Designing a minibinder against an ABM domain protein

The target was an ABM domain-containing protein from the Terrabacteria group. Its site combined a surface of strands, rich in hydrophobic side chains, with the helices and loops around it.

Target sequence: MSVVKINAIHVPEGKGPELEQASRPVPTRWTPGFEGFQLLRPVKGDDRYFVVTTWATEEDYRNWRDGKAGEHHGGDRRPVATGADLLEFETVEF

The starting design was a helical minibinder of 65 residues: SNYSARERERLKARIYRLAVEYLALAGDDPELIREFENFLADDNISYAAMVRLRRKFEEAIRARQ

Backbone model:
Amino acid sequence: MSVVKINAIHVPEGKGPELEQASRPVPTRWTPGFEGFQLLRPVKGDDRYFVVTTWATEEDYRNWRDGKAGEHHGGDRRPVATGADLLEFETVEF
Amino acid sequence: SNYSARERERLKARIYRLAVEYLALAGDDPELIREFENFLADDNISYAAMVRLRRKFEEAIRARQ
């Protein structure tokens, strides 16, 4: 199942255009399983910007998250319950 | 030190680009994201604090590449 990871970011009133402009030239990087990047501007219901990444599988995301830096450090890289702004979803395929 | 408004704007633009790149790489370090949120909210942030934030993003991105 493909998965979606969303970083929800508090952006003060008036700063949205600067963030959006900075996002335009961000090149899509090839990483195994990475499928896309989107920036979502809040309209109603939540006042945060959402930085959305899509991955072919949860394992592909975790391999990328942990593999490169974690393999070299040997330190504790485990996520803790402090990632409150990261929202995680599975896509429903039809 | 006394940097021109142009230098401050260039550094801010750099921080925006690095933060977006970090998030597009699915970066999820809560402290770094909080520091970026604080940067967005602080119109009076010092130049030195901005240099430190830029460096933190550069290091975080390098670690993921």

The binder's first helix lay against the target's L19, A22 and F37 and reached the strand residues N7, I9 and V51. The following loop met the target's Y61, the second helix ran past target residues H10 to K15, and the third ended near the target's W64.

All structures and outcomes here were computed, and none was checked by experiment. Each trial changed the best design so far, called the baseline, and was compared with it. Changes always refer to binder residues.

In trial 1, engagement of the target by the L40M+A63K variant was predicted to intensify. In the second helix, the flexible methionine kept the leucine's contacts with the target's V11 and P12 and its backbone hydrogen bond to K15. The new lysine in the third helix only grazed the target's K68, much as alanine had. The contacts offered no clear explanation for the gain. Both changes entered the baseline.

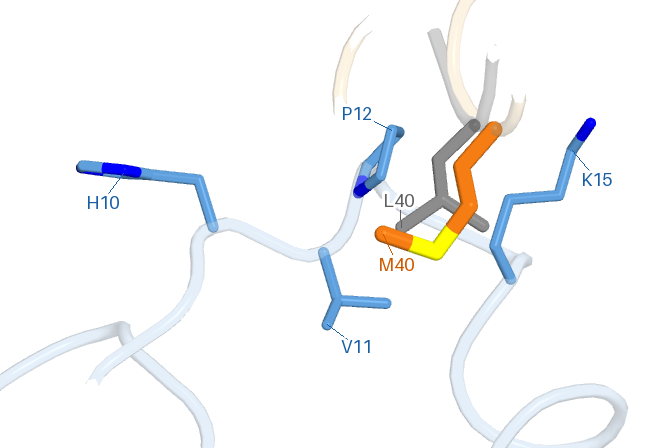
L40M beside target residues H10, V11, P12 and K15, with the old side chain gray, the new one orange and the target's residues blue. The close-ups each come from a single predicted structure, whose polar contacts are dashed; the text counts only contacts that most of the models share.

When A24M+R34A was introduced in trial 2, predicted binding was essentially unchanged. In the first helix, the binder's A24 had rested against the target's P27 and F37; methionine kept F37 and exchanged P27 for V26. Binder position 34 had no lasting contact with either side chain. The baseline stayed as it was.

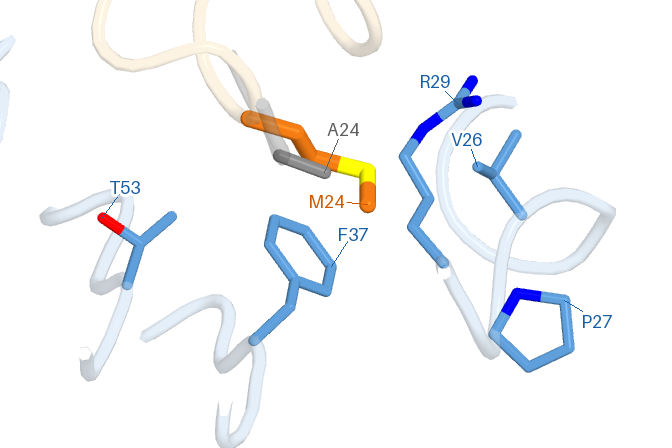
A24M with target residues V26, P27, R29 and F37.

Swapping in R64H in trial 3 gave a stronger predicted binder. Near the end of the third helix, arginine had leaned on the target's W64. Histidine kept that contact, added a hydrogen bond to the W64 backbone and reached the target's R65. A compact, largely neutral ring may suit a spot beside a tryptophan and an arginine better than a long positive side chain. R64H was carried forward.

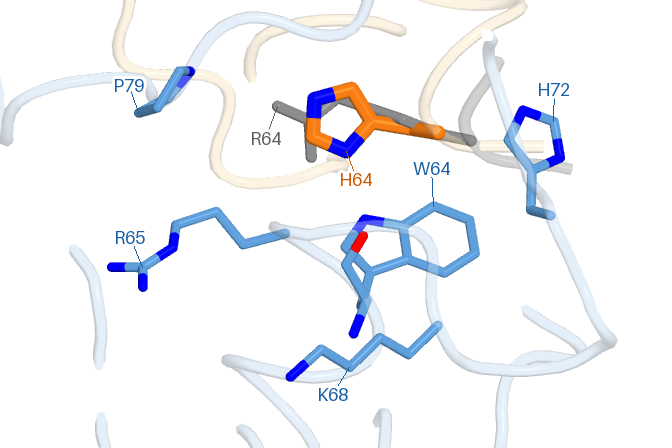
R64H with target residues W64, R65 and K68.

In trial 4, modelled engagement by the R17V+L23Y variant waned. In the first helix, the binder's R17 had hydrogen bonded to the backbone of the target's A22 and P25, whereas valine offered only nonpolar contact with A22. Tyrosine, like the leucine before it, lay against the target's I9 and V51, but the binder's A24 lost the target's P27 and F37. The larger ring may have displaced its neighbour, although either change could have been responsible. Neither was kept.

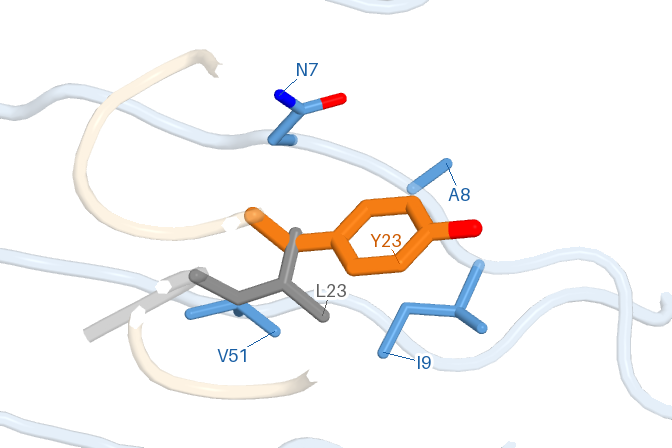
L23Y with target residues N7, A8, I9 and V51.

When E21D+A26G+F36D was introduced in trial 5, predicted binding was greatly weakened. The binder could not be placed reliably, so the new contacts were unknown. Previously, its E21 had brushed the target's R29, its A26 had met Y61, and its F36 had covered L19. Putting a charge against a leucine and loosening the loop with glycine were both plausible costs. The set was dropped.

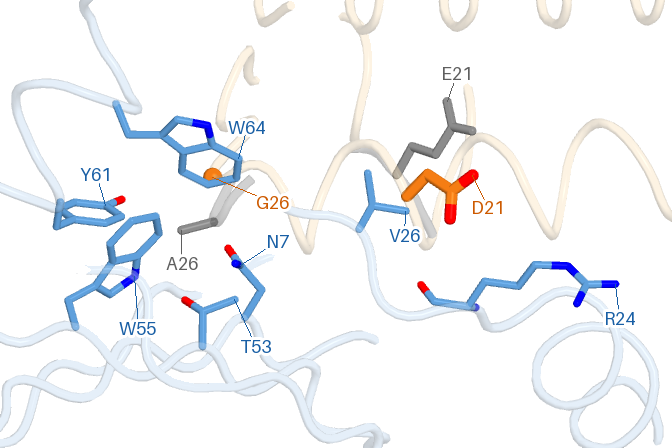
A26G and E21D with target residues N7, V26, Y61 and W64.

Swapping in L23I+A24L+A26V in trial 6 left a much weaker predicted binder. Binder positions 23 and 24 kept their partners, but valine at 26 lost the target's Y61 and only skimmed W64. The whole binder shifted, and its Y16 and R17 lost their hydrogen bonds to the target. Added bulk and branching may have prevented a close fit, and the baseline was retained.

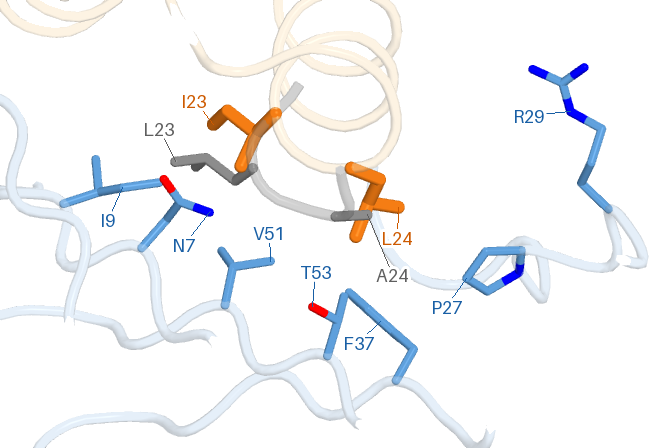
A24L and L23I with target residues I9, P27, F37 and V51.

In trial 7, computed engagement by the A26T+F36I+A41W variant fell sharply. Threonine added a hydrogen bond to the target's Y61 and reached K5 and L86, while tryptophan made firmer contact with the target's P12 than alanine had. However, isoleucine lost the phenylalanine's hold on the target's L19, and the binder's R17 lost its hydrogen bonds. New contacts did not guarantee a better interface, and the changes were discarded.

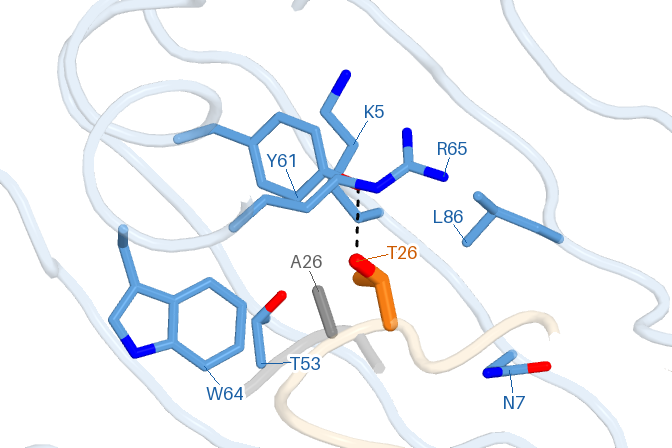
A26T with target residues K5, Y61 and L86.

When R17S+V20I+E21R was introduced in trial 8, predicted binding hardly moved. Serine gave up the arginine's hydrogen bonds, isoleucine traded the target's P27 and F37 for L19, and the new arginine put a like charge near the target's R29. The contacts did not explain why all this was tolerated, though the binder's E21 had only a marginal contact to lose in this baseline. Nothing was carried forward.

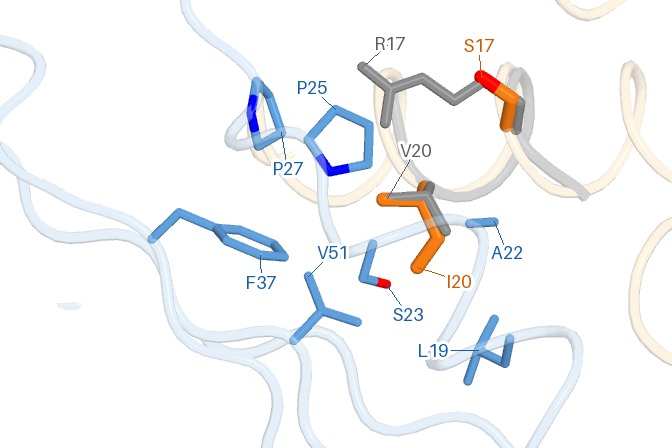
V20I and R17S with target residues L19, A22, P25 and P27.

Swapping in A24M alone in trial 9 gave a weaker predicted binder. Methionine met the target's P27 and F37, as alanine had, while the binder's V20 lost P27. Space here may be limited, though the same change had been tolerated alongside R34A on an earlier baseline. Alanine stayed.

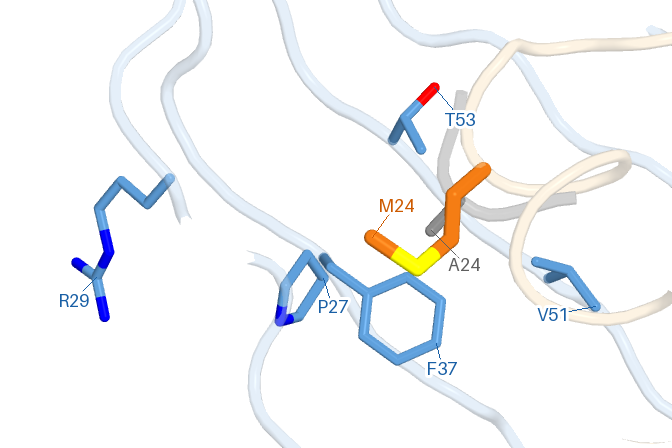
A24M with target residues P27, F37, V51 and T53.

In trial 10, predicted engagement by the R17Y variant held about level. Tyrosine lay only loosely by the target's A22 and P25, without the arginine's hydrogen bonds, while the binder's A26 gained the target's W55. Those hydrogen bonds therefore seemed dispensable in this baseline, which kept its arginine.

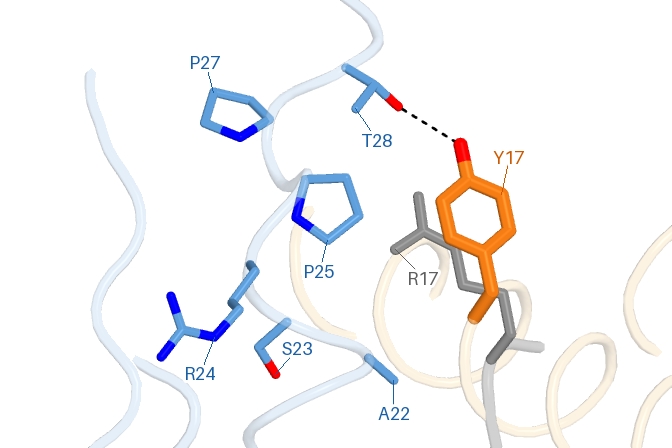
R17Y with target residues A22, S23, P25 and P27.

When G27H+Q65Y was introduced in trial 11, modelled binding was essentially unchanged. Histidine lost the backbone hydrogen bond that the loop glycine had made to the target's N7. At the binder's tip, where glutamine had just brushed the target's W64, tyrosine settled against W64 and R29 and hydrogen bonded to R29. Loss and gain may have cancelled, and neither change was adopted.

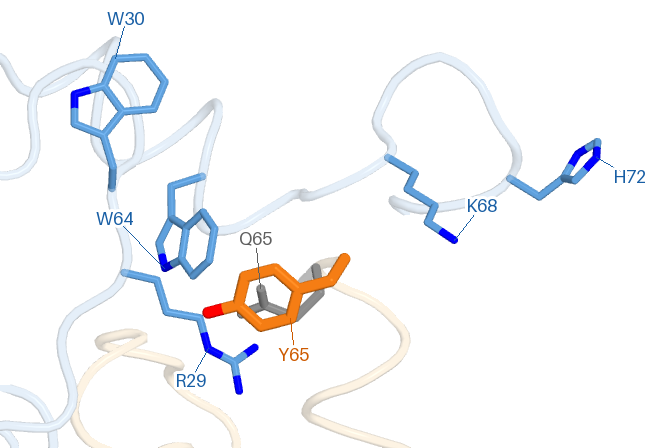
Q65Y with target residues R29, W30 and W64.

Swapping in I33T+R62M+Q65M in trial 12 produced a stronger predicted binder. Binder positions 33 and 65 touched the target only lightly before and after, and 62 had no persistent contact. Elsewhere, the binder's L25 gained the target's F34, and its A26 gained W55. The benefit may thus have come indirectly, from better seating of the first helix and loop, but no single change could be credited. All three joined the baseline.

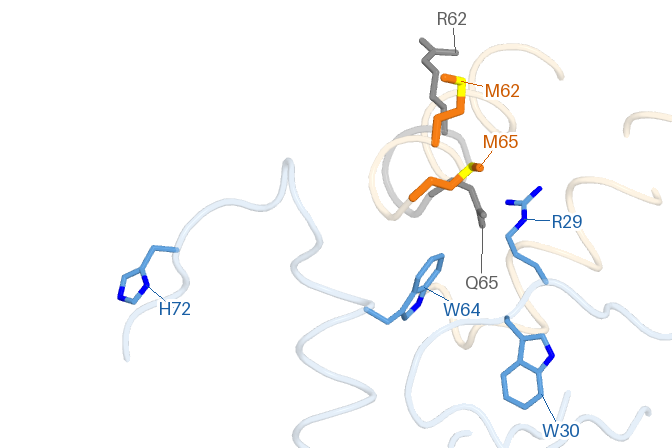
Q65M and R62M with target residues R29, W30 and W64.

In trial 13, predicted engagement by the E21M variant dropped steeply. In the new baseline, the binder's E21 formed a salt bridge with the target's R29. Neutral methionine could not do so and lay against the target's W30 instead, while the binder's R17 lost its hydrogen bonds. The charge pair probably helped position the helix here, although the tolerance of E21R in trial 8 suggested that its value depended on context. Glutamate was retained.

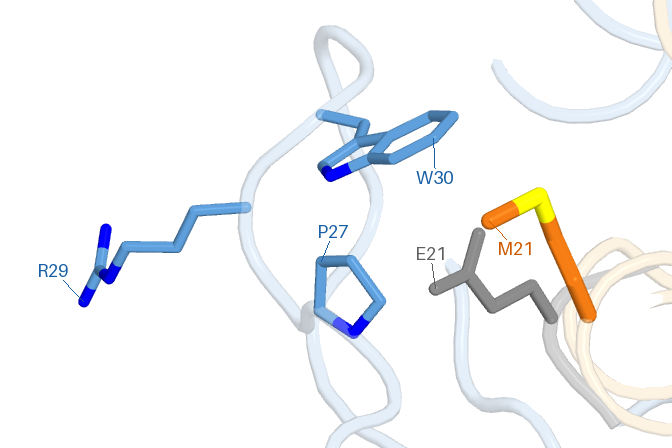
E21M with target residues P27, R29 and W30.

When R17H+E37F+I61V was introduced in trial 14, computed binding was severely weakened. Histidine kept the hydrogen bond to the target's A22 but lost P25. In the second helix, phenylalanine reached the target's P12 but could not replace the glutamate's hydrogen bond to the H10 backbone. Valine lost the isoleucine's faint contacts with the target's R29 and W64. The binder shifted and its E21 salt bridge broke. The set was rejected.

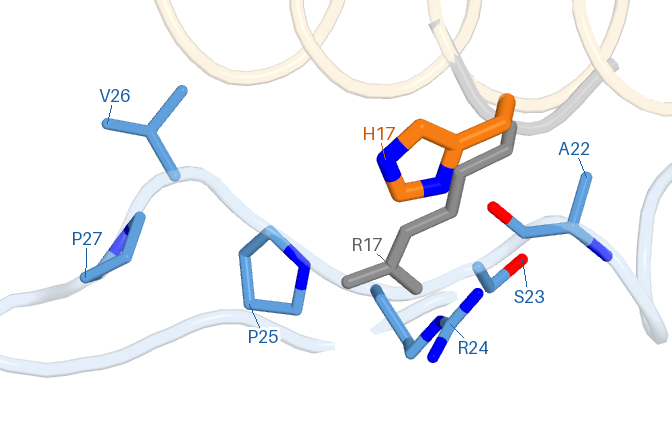
R17H with target residues A22, S23 and P25.

Swapping in R17V alone in trial 15 left a much weaker predicted binder. Valine touched the target's A22 without hydrogen bonding, the binder's A24 lost the target's P27, and its L25 lost F34. Since tyrosine and serine had earlier been tolerated, missing hydrogen bonds were probably not the whole explanation. Valine branches close to the backbone and suits helices poorly, which may have added to the cost. Arginine remained.

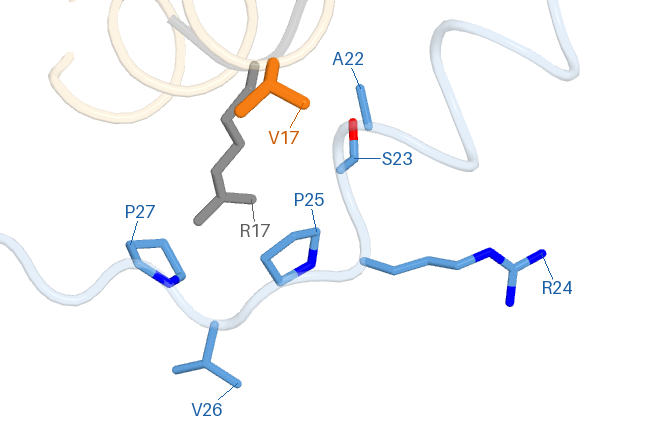
R17V with target residues A22, P25 and P27.

In trial 16, modelled engagement by the R17K+A26K+H64F variant declined markedly. Lysine at 17 kept the charge but lost the hydrogen bonds. Lysine at 26 abandoned the alanine's contacts with the target's K5, W55 and Y61 for R65, probably being too long for that niche. Phenylalanine lacked the histidine's hydrogen bond and scarcely reached the target's W64. None was kept.

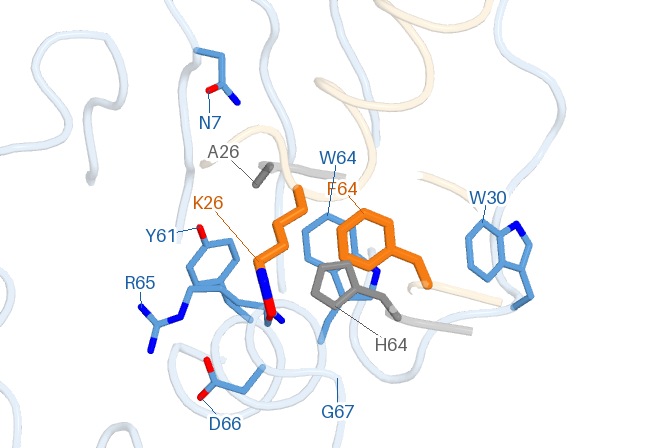
A26K and H64F with target residues Y61, W64 and R65.

When A24T+L25M+R34K was introduced in trial 17, predicted binding was weakened. Threonine added contacts with the target's F34 and T53, but methionine lost the leucine's contacts with R29 and F34, keeping W64. The binder's E21 salt bridge also disappeared, while its position 34 stayed off the interface. Reshaping the end of the first helix may have disturbed its fit, and the baseline stood.

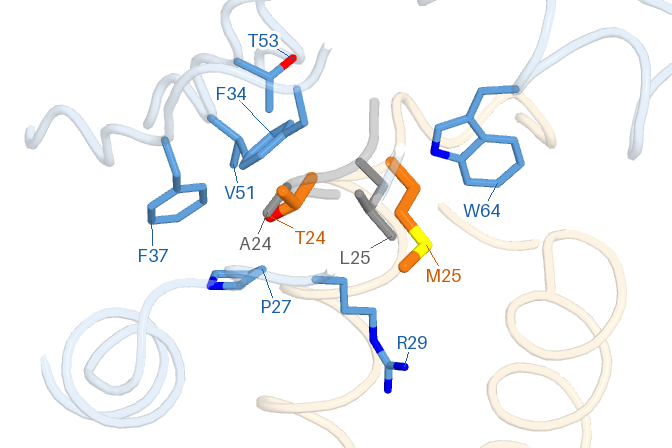
A24T and L25M with target residues R29, F34, F37 and W64.

Swapping in L23A in trial 18 gave a far weaker predicted binder. Alanine kept the backbone hydrogen bond to the target's N7 and contact with V51, but no longer reached I9. The binder's L25 also lost the target's F34 and its hydrogen bond to W64. Leucine probably filled this hydrophobic patch in a way that a methyl group could not, and it was retained.

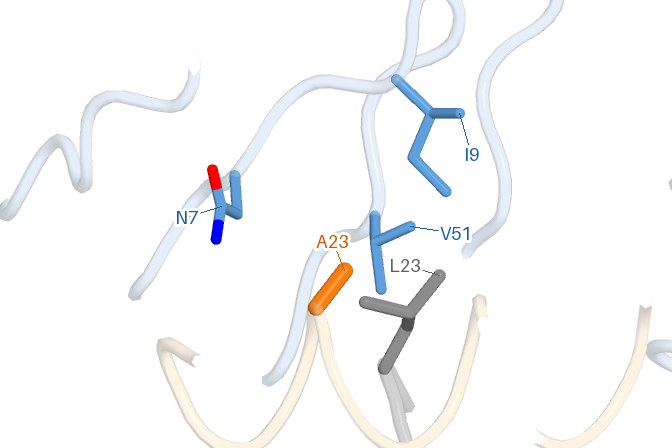
L23A with target residues N7, I9 and V51.

In trial 19, predicted engagement by the E21L+A24S+M65A variant waned greatly. Leucine could not form the salt bridge to the target's R29. Serine hydrogen bonded to R29 but lost the alanine's contact with P27, and alanine at the tip lost the methionine's light contacts. The result echoed E21M, although the causes could not be separated. These changes were not adopted.

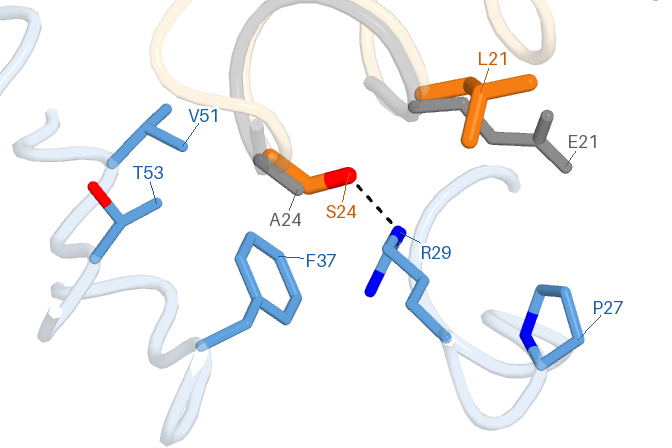
A24S and E21L with target residues P27, R29 and F37.

The best design was therefore the baseline from trial 12, carrying I33T+L40M+R62M+A63K+R64H+Q65M. It had a confidently modelled interface and was predicted to bind far better than the starting design.

Final sequence: SNYSARERERLKARIYRLAVEYLALAGDDPELTREFENFMADDNISYAAMVRLRRKFEEAIMKHM

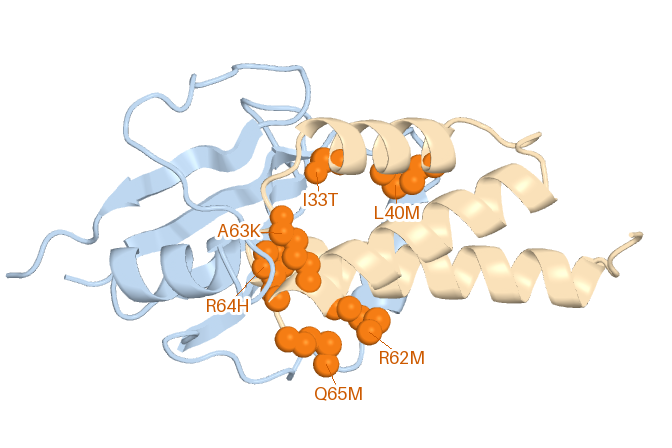
The whole final complex, with the target pale blue, the binder pale orange and the side chains that differ from the start as orange spheres.

The predictions favored keeping the binder's first helix and following loop closely fitted to the target. That meant leucine at 23 against the target's I9 and V51, a small residue at 24 against P27 and F37, leucine at 25 against F34 and W64, and alanine at 26 beside W55 and Y61. At the edge, they favored glutamate at 21 paired with the target's R29, and arginine at 17 reaching the backbone of A22 and P25, though both had been replaceable in an earlier baseline.

Beyond that core, the predictions favored histidine at binder position 64, hydrogen bonded to the target's W64 backbone. The best design also held F36 against the target's L19, E37 against H10 and M40 against V11 and P12, but these positions, like 25 and 26, were only changed in combination. The changes to avoid were shrinking position 23, putting valine at 17, replacing the charge at 21 with a hydrophobic side chain and, less certainly, adding bulk at 24 or 26.